# Side-chain replacements in a minibinder against a Streptomyces haloacid dehalogenase superfamily protein

The target was a Streptomyces protein of the haloacid dehalogenase superfamily, subfamily IA, variant 3 with third motif having DD or ED.

Target sequence: MPFALVSASPRSVVDAVVAGSLAGVDFAFTLSADDTVRTKPHPDPYRTAAERFAADPAACVAVEDSPDGTASADAAGCAVLVVPSLLPVAPGRGRTFARSLEEVDLGVLSDCLRRP

Starting binder sequence: MSLVEEARRLVESGATFAEMARVLARVRDPEERREVRRIFREYLRSKGIRDVLFLPYERPDGSRPVMILFLPPGPFDGFILVIQ

Modelled complex:
Amino acid sequence: MPFALVSASPRSVVDAVVAGSLAGVDFAFTLSADDTVRTKPHPDPYRTAAERFAADPAACVAVEDSPDGTASADAAGCAVLVVPSLLPVAPGRGRTFARSLEEVDLGVLSDCLRRP
Amino acid sequence: MSLVEEARRLVESGATFAEMARVLARVRDPEERREVRRIFREYLRSKGIRDVLFLPYERPDGSRPVMILFLPPGPFDGFILVIQ
Repeated sequence: MPFALVSASPRSVVDAVVAGSLAGVDFAFTLSADDTVRTKPHPDPYRTAAERFAADPAACVAVEDSPDGTASADAAGCAVLVVPSLLPVAPGRGRTFARSLEEVDLGVLSDCLRRP
Repeated sequence: MSLVEEARRLVESGATFAEMARVLARVRDPEERREVRRIFREYLRSKGIRDVLFLPYERPDGSRPVMILFLPPGPFDGFILVIQ
């Protein structure tokens, strides 16, 4: 199952983190703020990610903790699993909420796609 | 040596994501799986990772690895997974 990092950080920050504390993580790719014309909350980051997978956004789940990231993925047509951190995120169609990733398994992720 | 003991030893010496994924893919007993997950979750939290998902999946070659998905180091990061 392919997965990718979608970051609002500059490319230099993303590359440093991936080479450092995240060394060995098998991302299919990473997107930084420098890789798209518009950043979160615009759909460009998540739309670009789905395009790179050659996947329909409707077959994708975005895992987000922020209102801007959630809005970005939602606008791109992805289902969103929201694990809120600092800021509240409004509920909506295509948004599934979990208090922690400890509550999540493949069934929960698959069900994100089936929620109206 | 049990997979629980292997997990403890790995975190004591600085476990990599690949090492953790390998142990997670091998554990079959539900009680061992729960304890291994607890050990690795605590270790990853000590490294600044806020939250972790251990996700079994199947590759086209029939292997069944475990992906380690985590909330990123900063509030500006997210993940995208292709389902199906």

All complexes described here were modelled, and all binding outcomes were predicted from those models rather than measured.

## 1. Phenylalanine 79 to aspartate

Changing phenylalanine 79 to aspartate gave a poorer predicted binder than the starting design, which remained the incumbent. Phe79, in the binder's third strand, had rested against the target's Leu5 and Phe27 and paired its backbone with that of Val63. The mutant could not be placed reliably on the target, perhaps because a short, charged side chain suited this nonpolar surface badly.

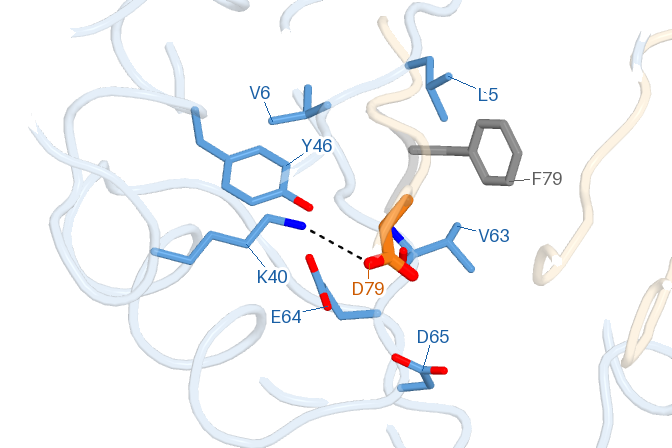
Phenylalanine 79 (gray) to aspartate (orange), with target residues in blue, including Leu5, Val63 and Glu64. Throughout, dashed lines are the polar contacts of just the one model drawn; the text goes by what most predictions agree on, which may be fewer bonds.

## 2. Leucine 81 to asparagine

The replacement of leucine 81 to asparagine was computed to be unfavorable and was dropped. Further along the same strand, Leu81 had touched the target's Met1 and Phe3 and made a backbone hydrogen bond with Val61. No dependable binding arrangement emerged for the mutant, suggesting that a polar amide could not stand in for leucine's hydrophobic contact.

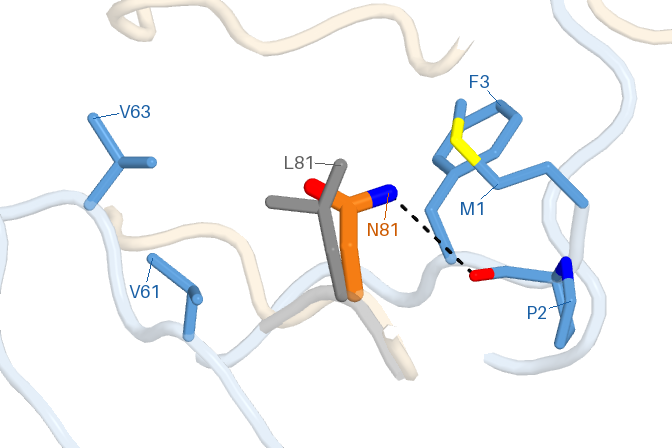
Leucine 81 to asparagine, with target residues Met1, Phe3 and Val61.

## 3. Aspartate 51 to asparagine and glycine 78 to glutamine

With aspartate 51 to asparagine and glycine 78 to glutamine, predicted affinity was lower, and neither was kept. Asp51, in the binder's first strand, had hydrogen-bonded to the target's Ser100 and the backbone of Leu101, while Gly78, in the third, had paired with target Val6. The mutant's position on the target was uncertain. Weakened hydrogen bonding at 51 or crowding at 78 could have been responsible.

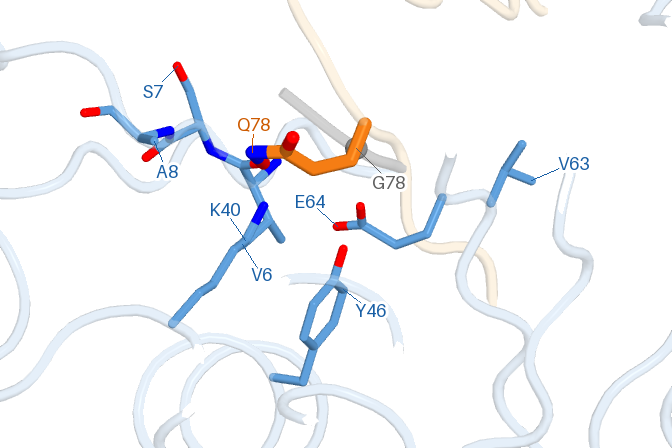
Glycine 78 to glutamine, with target residues Val6, Ser7 and Ala8.

## 4. Leucine 71 to phenylalanine and phenylalanine 79 to asparagine

The mutant combining leucine 71 to phenylalanine with phenylalanine 79 to asparagine was a far better predicted binder and became the incumbent. In a binder loop, Leu71 had touched the target's Val83 and Leu101; the larger ring retained these and also reached Val63, Glu64 and Asp65. Binder residue 79 left the target's Leu5 and Phe27 for polar surroundings, where asparagine paired with the backbone of Val6 and hydrogen-bonded to Lys40, Glu64 and the backbone of Val63.

The binder also shifted, its third strand slipping by one residue relative to its target partners. A neutral amide, able both to donate and to accept hydrogen bonds, plausibly suited the mixed charges now surrounding position 79. The gain could not, however, be divided between the two replacements.

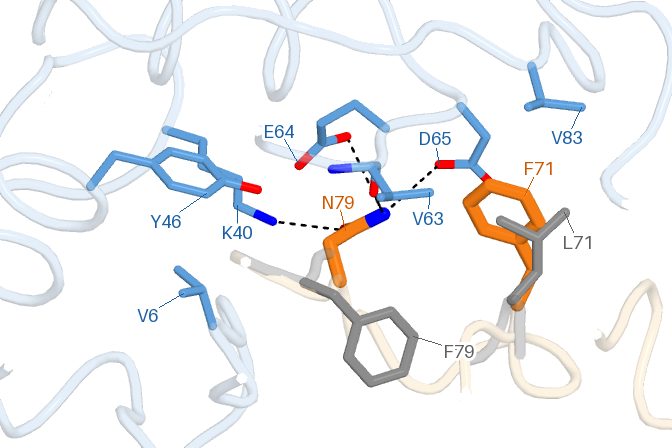
Phenylalanine 79 to asparagine and leucine 71 to phenylalanine, with target residues Lys40, Val63, Glu64, Asp65 and Val83.

## 5. Glutamine 84 to leucine

Predicted affinity was higher after changing glutamine 84 to leucine, and this mutant took over as the incumbent. At the binder's C-terminus, glutamine had already lain against the target's Met1, Leu109 and Leu113, with a backbone hydrogen bond to Ala59. Leucine preserved all of this and added contact with target Val61. A hydrocarbon side chain probably matched this hydrophobic cluster better than an amide did.

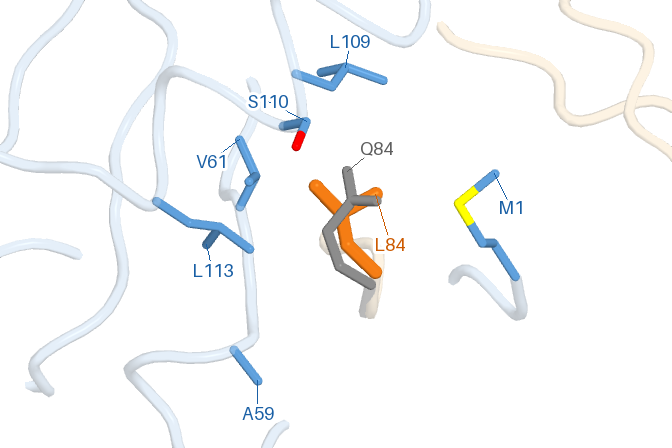
Glutamine 84 to leucine, with target residues Met1, Val61, Leu109 and Leu113.

## 6. Proline 65 to alanine and glycine 78 to serine

Together, proline 65 to alanine and glycine 78 to serine were computed to be strongly unfavorable, so the incumbent stood. The binder's loop residue Pro65 had made no lasting contact with the target, and Gly78 had only grazed the target's Leu5, Val6 and Ser7. Such sparse contacts did not explain why the mutant lacked a reliable placement. Proline and glycine both have unusual backbone preferences, so either replacement might have disturbed the binder's shape.

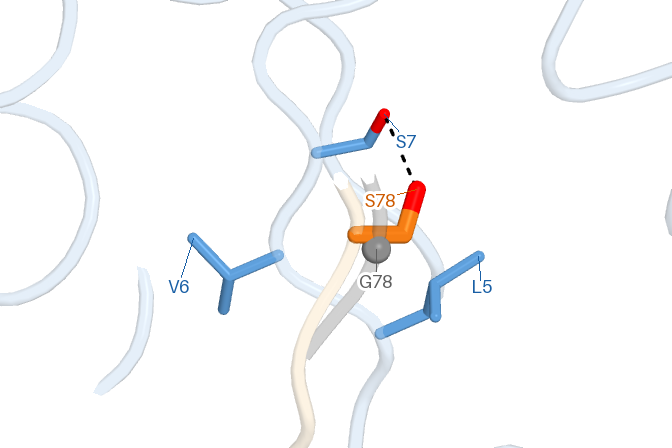
Glycine 78 to serine, with target residues Leu5, Val6 and Ser7.

## 7. Phenylalanine 71 to tyrosine and aspartate 77 to lysine

Changing phenylalanine 71 to tyrosine and aspartate 77 to lysine produced a much poorer predicted binder, which was discarded. The binder's Phe71 had nestled among target residues including Val63, Val83 and Leu101. Its loop residue Asp77 had hydrogen-bonded with the target's Ser7 and Ala8 and formed a salt bridge with Lys40. No trustworthy complex was obtained for the mutant. Repulsion between the lysines and the cost of burying a hydroxyl were both possible causes.

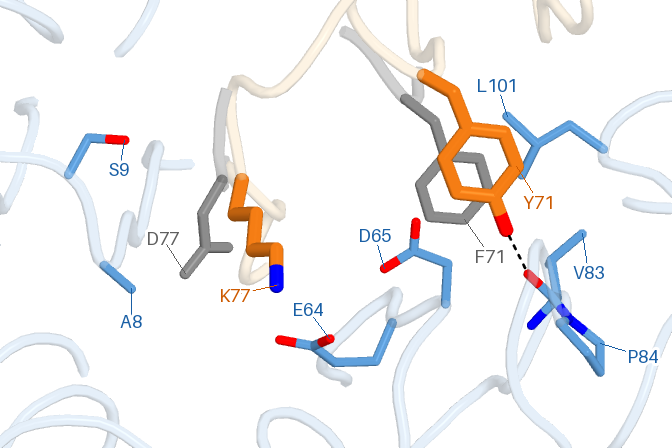
Phenylalanine 71 to tyrosine and aspartate 77 to lysine, with target residues Ala8, Asp65, Val83 and Leu101.

## 8. Glycine 78 to serine

On its own, glycine 78 to serine made predicted affinity much lower and was not retained. Where glycine had hardly met the target, serine touched its Leu5 and Ser7 and hydrogen-bonded to the latter. Nearby, binder Phe76 lost contact with target Ser7, and binder Asp77 changed how it bonded to target Ala8. The new contacts may have come at the price of distorting a segment that needed glycine's small size or flexibility. This replacement could also have sufficed to explain mutant 6.

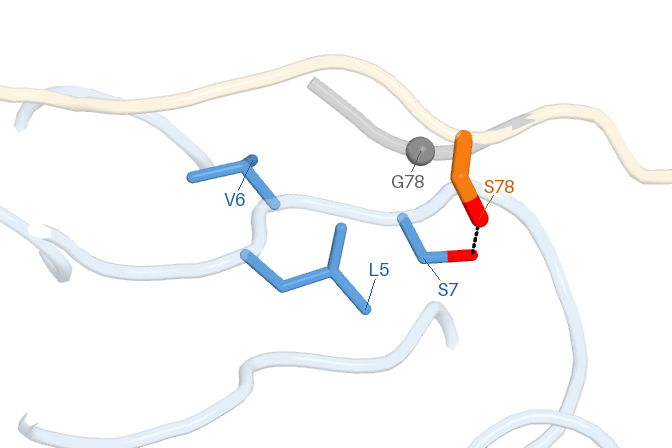
Glycine 78 to serine, beside the target's Leu5, Val6 and Ser7.

## 9. Phenylalanine 71 to arginine

Changing phenylalanine 71 to arginine was computed to be highly unfavorable, and phenylalanine stayed. The ring had contacted the target's acidic Glu64 and Asp65, but also its nonpolar Val63, Val83 and Leu101. With arginine, the binder found no well-defined position. The site appeared to reward a hydrophobic ring more than a charge complementary to the neighbouring acids.

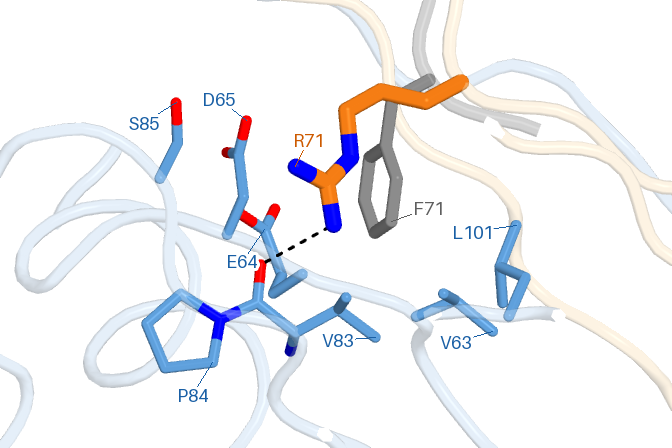
Phenylalanine 71 to arginine, with target residues Val63, Glu64, Asp65, Val83 and Leu101.

## 10. Arginine 37 to lysine and isoleucine 80 to tryptophan

The mutant carrying arginine 37 to lysine and isoleucine 80 to tryptophan was a poorer predicted binder and was set aside. Position 37, in the binder's third helix, had no persistent target contact with either side chain. Binder Ile80 had sat against the target's Phe3 and Phe27, and tryptophan extended this to Ala4 and Leu5. Contacts elsewhere were both gained and lost: binder Asp51 regained target Ser100, whereas binder Met67 and Leu69 parted from target Leu109. The bulky indole may have unsettled the fit, although an effect of position 37 was not excluded.

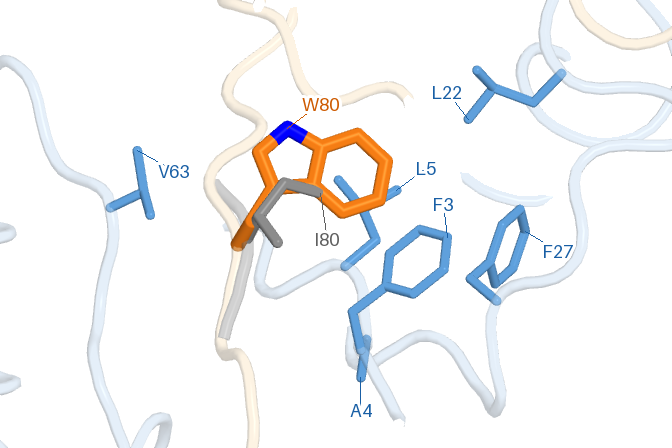
Isoleucine 80 to tryptophan, with target residues Phe3, Ala4, Leu5 and Phe27.

## 11. Aspartate 77 to isoleucine and isoleucine 83 to proline

Aspartate 77 to isoleucine, paired with isoleucine 83 to proline, gave far lower predicted affinity and left the incumbent in place. Position 77 lost its salt bridge to target Lys40 and its hydrogen bonds with Ser7 and Ala8. Binder Ile83 had paired with the backbone of target Pro2 and touched Phe53 and Ala55, whereas proline merely brushed Ala59 and Cys60. Proline lacks the amide hydrogen used in strand pairing, but the losses at either position could have accounted for the result.

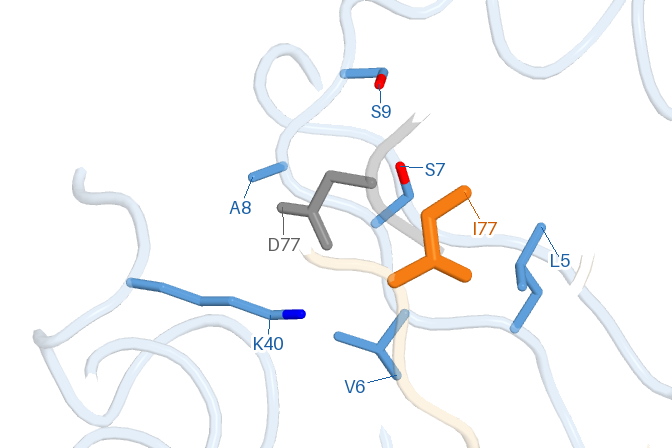
Aspartate 77 to isoleucine, with target residues Ser7, Ala8 and Lys40.

## 12. Proline 72 to phenylalanine

Changing proline 72 to phenylalanine was computed to be unfavorable and was not carried forward. This loop proline had made no stable contact, while the new ring reached the target's Val17, Ser21 and Leu22. Among other rearrangements, binder Met67 and Leu69 lost touch with target Leu109. The extra hydrophobic contact was evidently insufficient, possibly because proline had helped to hold the loop in shape.

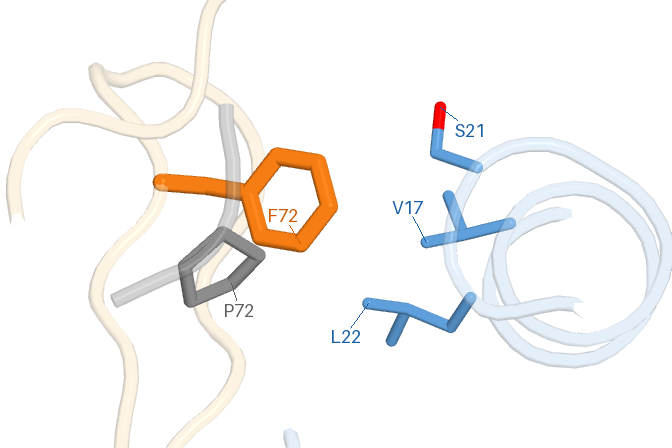
Proline 72 to phenylalanine, with target residues Val17, Ser21 and Leu22.

## 13. Arginine 50 to asparagine and leucine 81 to tyrosine

Arginine 50 to asparagine and leucine 81 to tyrosine yielded a far poorer predicted binder, and both were dropped. The binder's loop residue Arg50 had formed a salt bridge with target Asp65. Since the strand's shift, binder Leu81 had occupied a pocket lined by the target's Tyr46, Ala49, Phe53, Cys60, Val61 and Ala62. The mutant could not be positioned with confidence. Tyrosine may have been too large or polar for the pocket, and removal of the salt bridge may also have mattered.

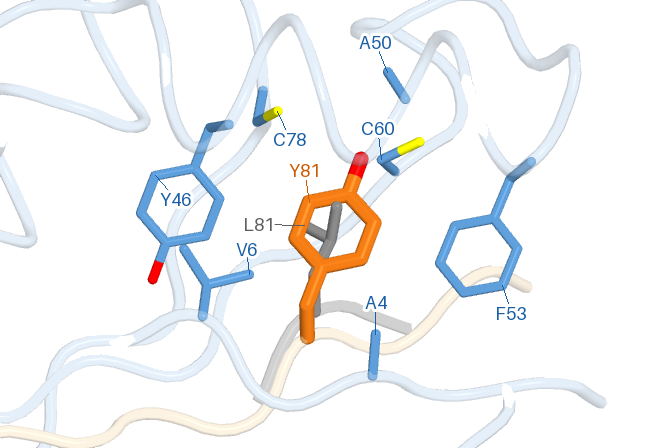
Leucine 81 to tyrosine, with target residues Tyr46, Phe53 and Cys60.

## 14. Methionine 67 to asparagine and isoleucine 83 to leucine

Methionine 67 to asparagine and isoleucine 83 to leucine were jointly computed to be favorable, and both entered the incumbent. In the binder's second strand, Met67 had leaned on the target's Met1 and Leu109; asparagine instead hydrogen-bonded to the backbone of Met1 and touched Phe3. Binder Leu83 kept isoleucine's contacts with the target's Pro2, Phe53 and Ala55 and added Ala59. The benefit could have come from the new hydrogen bond, from a closer fit of leucine, or from both.

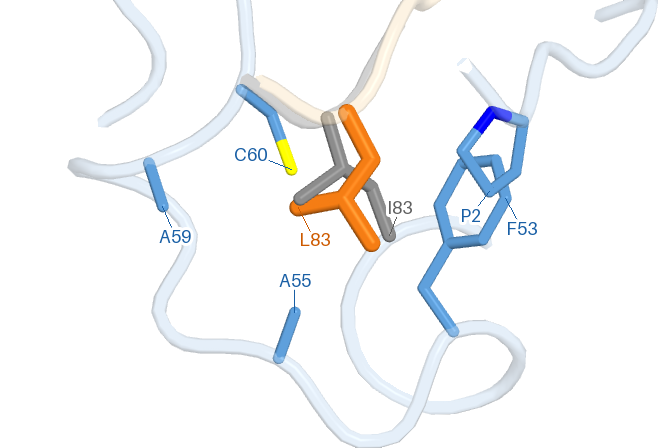
Isoleucine 83 to leucine, with target residues Pro2, Phe53, Ala55 and Ala59.

## 15. Asparagine 67 to tryptophan and glycine 78 to leucine

After asparagine 67 to tryptophan and glycine 78 to leucine, predicted affinity was much lower, and the incumbent was unchanged. Tryptophan spread over the target's Met1, Pro2 and Phe3 but gave up the hydrogen bond to Met1, and binder Tyr57 lost its hold on that residue too. Leucine pressed against target Leu5 and Val17, where glycine had made little contact. The result agreed with the earlier preference for glycine at 78, though neither replacement was isolated.

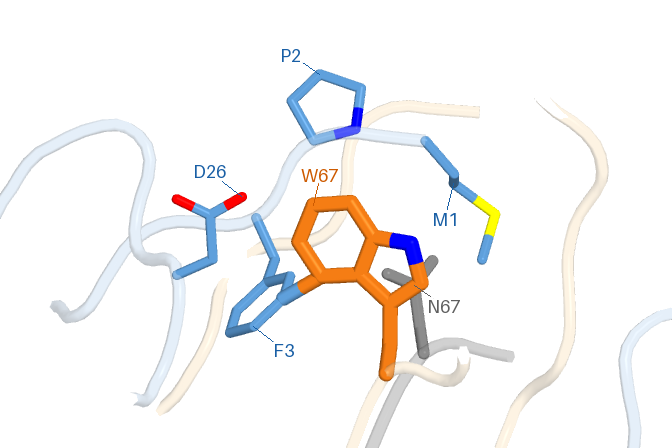
Asparagine 67 to tryptophan, with target residues Met1, Pro2 and Phe3.

## 16. Tyrosine 57 to methionine and leucine 83 to valine

The mutant with tyrosine 57 to methionine and leucine 83 to valine was a much poorer predicted binder and was rejected. At loop position 57, methionine still touched target Met1 and also reached Leu106, but lacked tyrosine's hydrogen bond to the Met1 backbone. The shorter valine maintained strand pairing with target Pro2 yet no longer reached Ala59. Either loss might have loosened the binder's grip around the target's N-terminus.

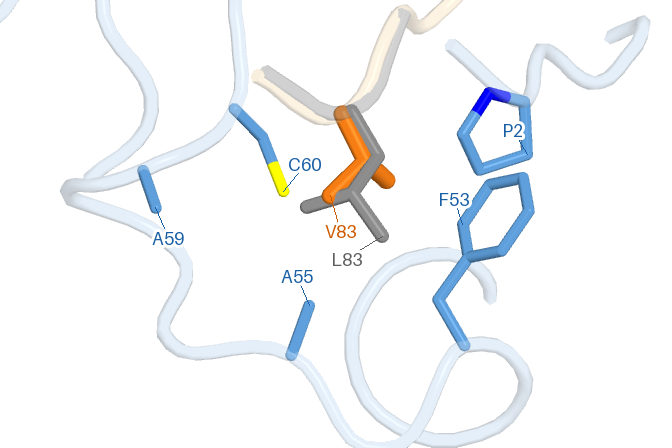
Leucine 83 to valine, with target residues Pro2, Phe53, Ala55 and Ala59.

## 17. Asparagine 79 to aspartate and leucine 83 to valine

Combining asparagine 79 to aspartate with leucine 83 to valine was computed to be strongly unfavorable, and neither was adopted. In the incumbent, Asn79 hydrogen-bonded to the target's Lys40, Asp65 and Val63 backbone. Aspartate formed a salt bridge with Lys40, but lost the other side-chain hydrogen bonds and brought negative charge close to target Glu64 and Asp65. Valine again fell short of target Ala59, so both repulsion and reduced packing were candidate explanations.

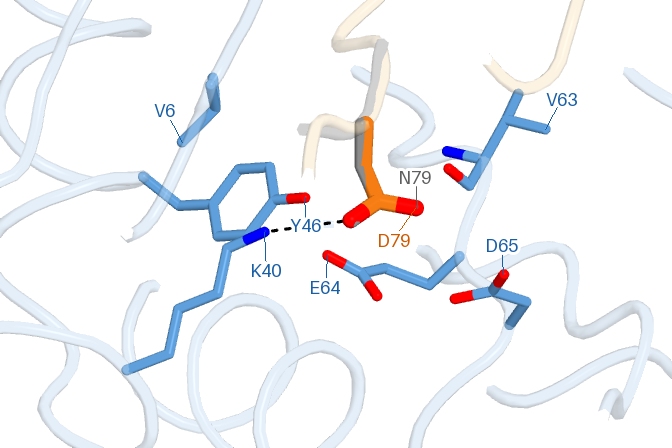
Asparagine 79 to aspartate, with target residues Lys40, Val63, Glu64 and Asp65.

## 18. Asparagine 79 to aspartate

Asparagine 79 to aspartate alone left predicted affinity far lower, and the incumbent was retained. The carboxylate again paired with target Lys40 while lying close to Glu64 and Asp65, so a large penalty did not require valine at 83. Because the two side chains are nearly identical in shape, the likely cause was chemical: aspartate could not donate asparagine's hydrogen bonds, and the salt bridge apparently failed to offset that loss and the repulsion.

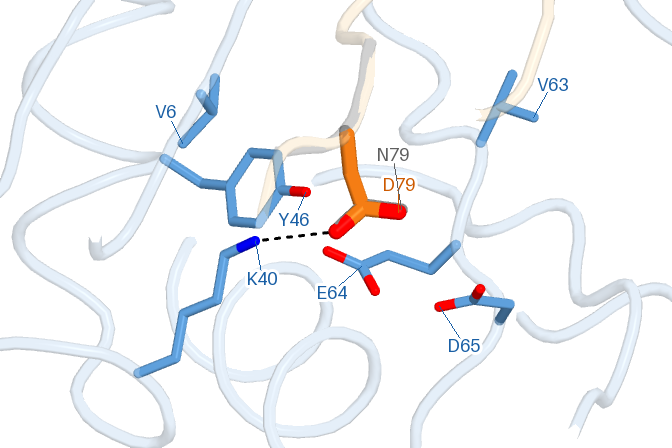
Asparagine 79 to aspartate, among the target's Val6, Lys40, Glu64 and Asp65.

## The final design and what the predictions favored

Mutant 14 was the best design overall, a far better predicted binder than the starting sequence, with a confidently modelled interface. It carried methionine 67 to asparagine, leucine 71 to phenylalanine, phenylalanine 79 to asparagine, isoleucine 83 to leucine and glutamine 84 to leucine.

Final binder sequence: MSLVEEARRLVESGATFAEMARVLARVRDPEERREVRRIFREYLRSKGIRDVLFLPYERPDGSRPVNILFFPPGPFDGNILVLL

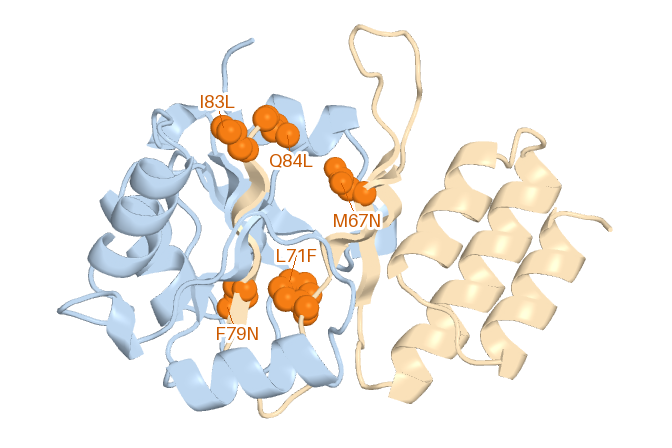
The final complex, with the target in pale blue, the binder in pale orange and the side chains that differ from the start as orange spheres.

The predictions favored a binder whose residues 79 to 84 paired their backbone alternately with two target segments, Pro2 to Val6 and Ala59 to Val63. Position 79 was best served by a neutral amide among the target's Lys40, Glu64 and Asp65. Medium-sized aliphatic side chains followed: Ile80 against target Phe3 and Phe27, Leu81 in the pocket by target Tyr46, Val82 against target Val61, Leu83 reaching target Ala59, and Leu84 beside target Leu109 and Leu113.

Around this strand, the favored binder had a nonpolar ring at 71, proline at 72, aspartate at 77 and glycine at 78. Its Tyr57 and Asn67 hydrogen-bonded to the backbone of target Met1, and its Asp51 to target Ser100 and Leu101.

Single replacements argued against aspartate at 79, arginine at 71, serine at 78, phenylalanine at 72 and, before the strand shifted, asparagine at 81. Paired replacements argued less conclusively against large aromatics at 67, 80 and 81, proline or valine at 83, and removal of Asp77. Added contact often accompanied lower predicted affinity, and the predictions favored side chains that matched the local size and polarity while preserving the strand's hydrogen bonds.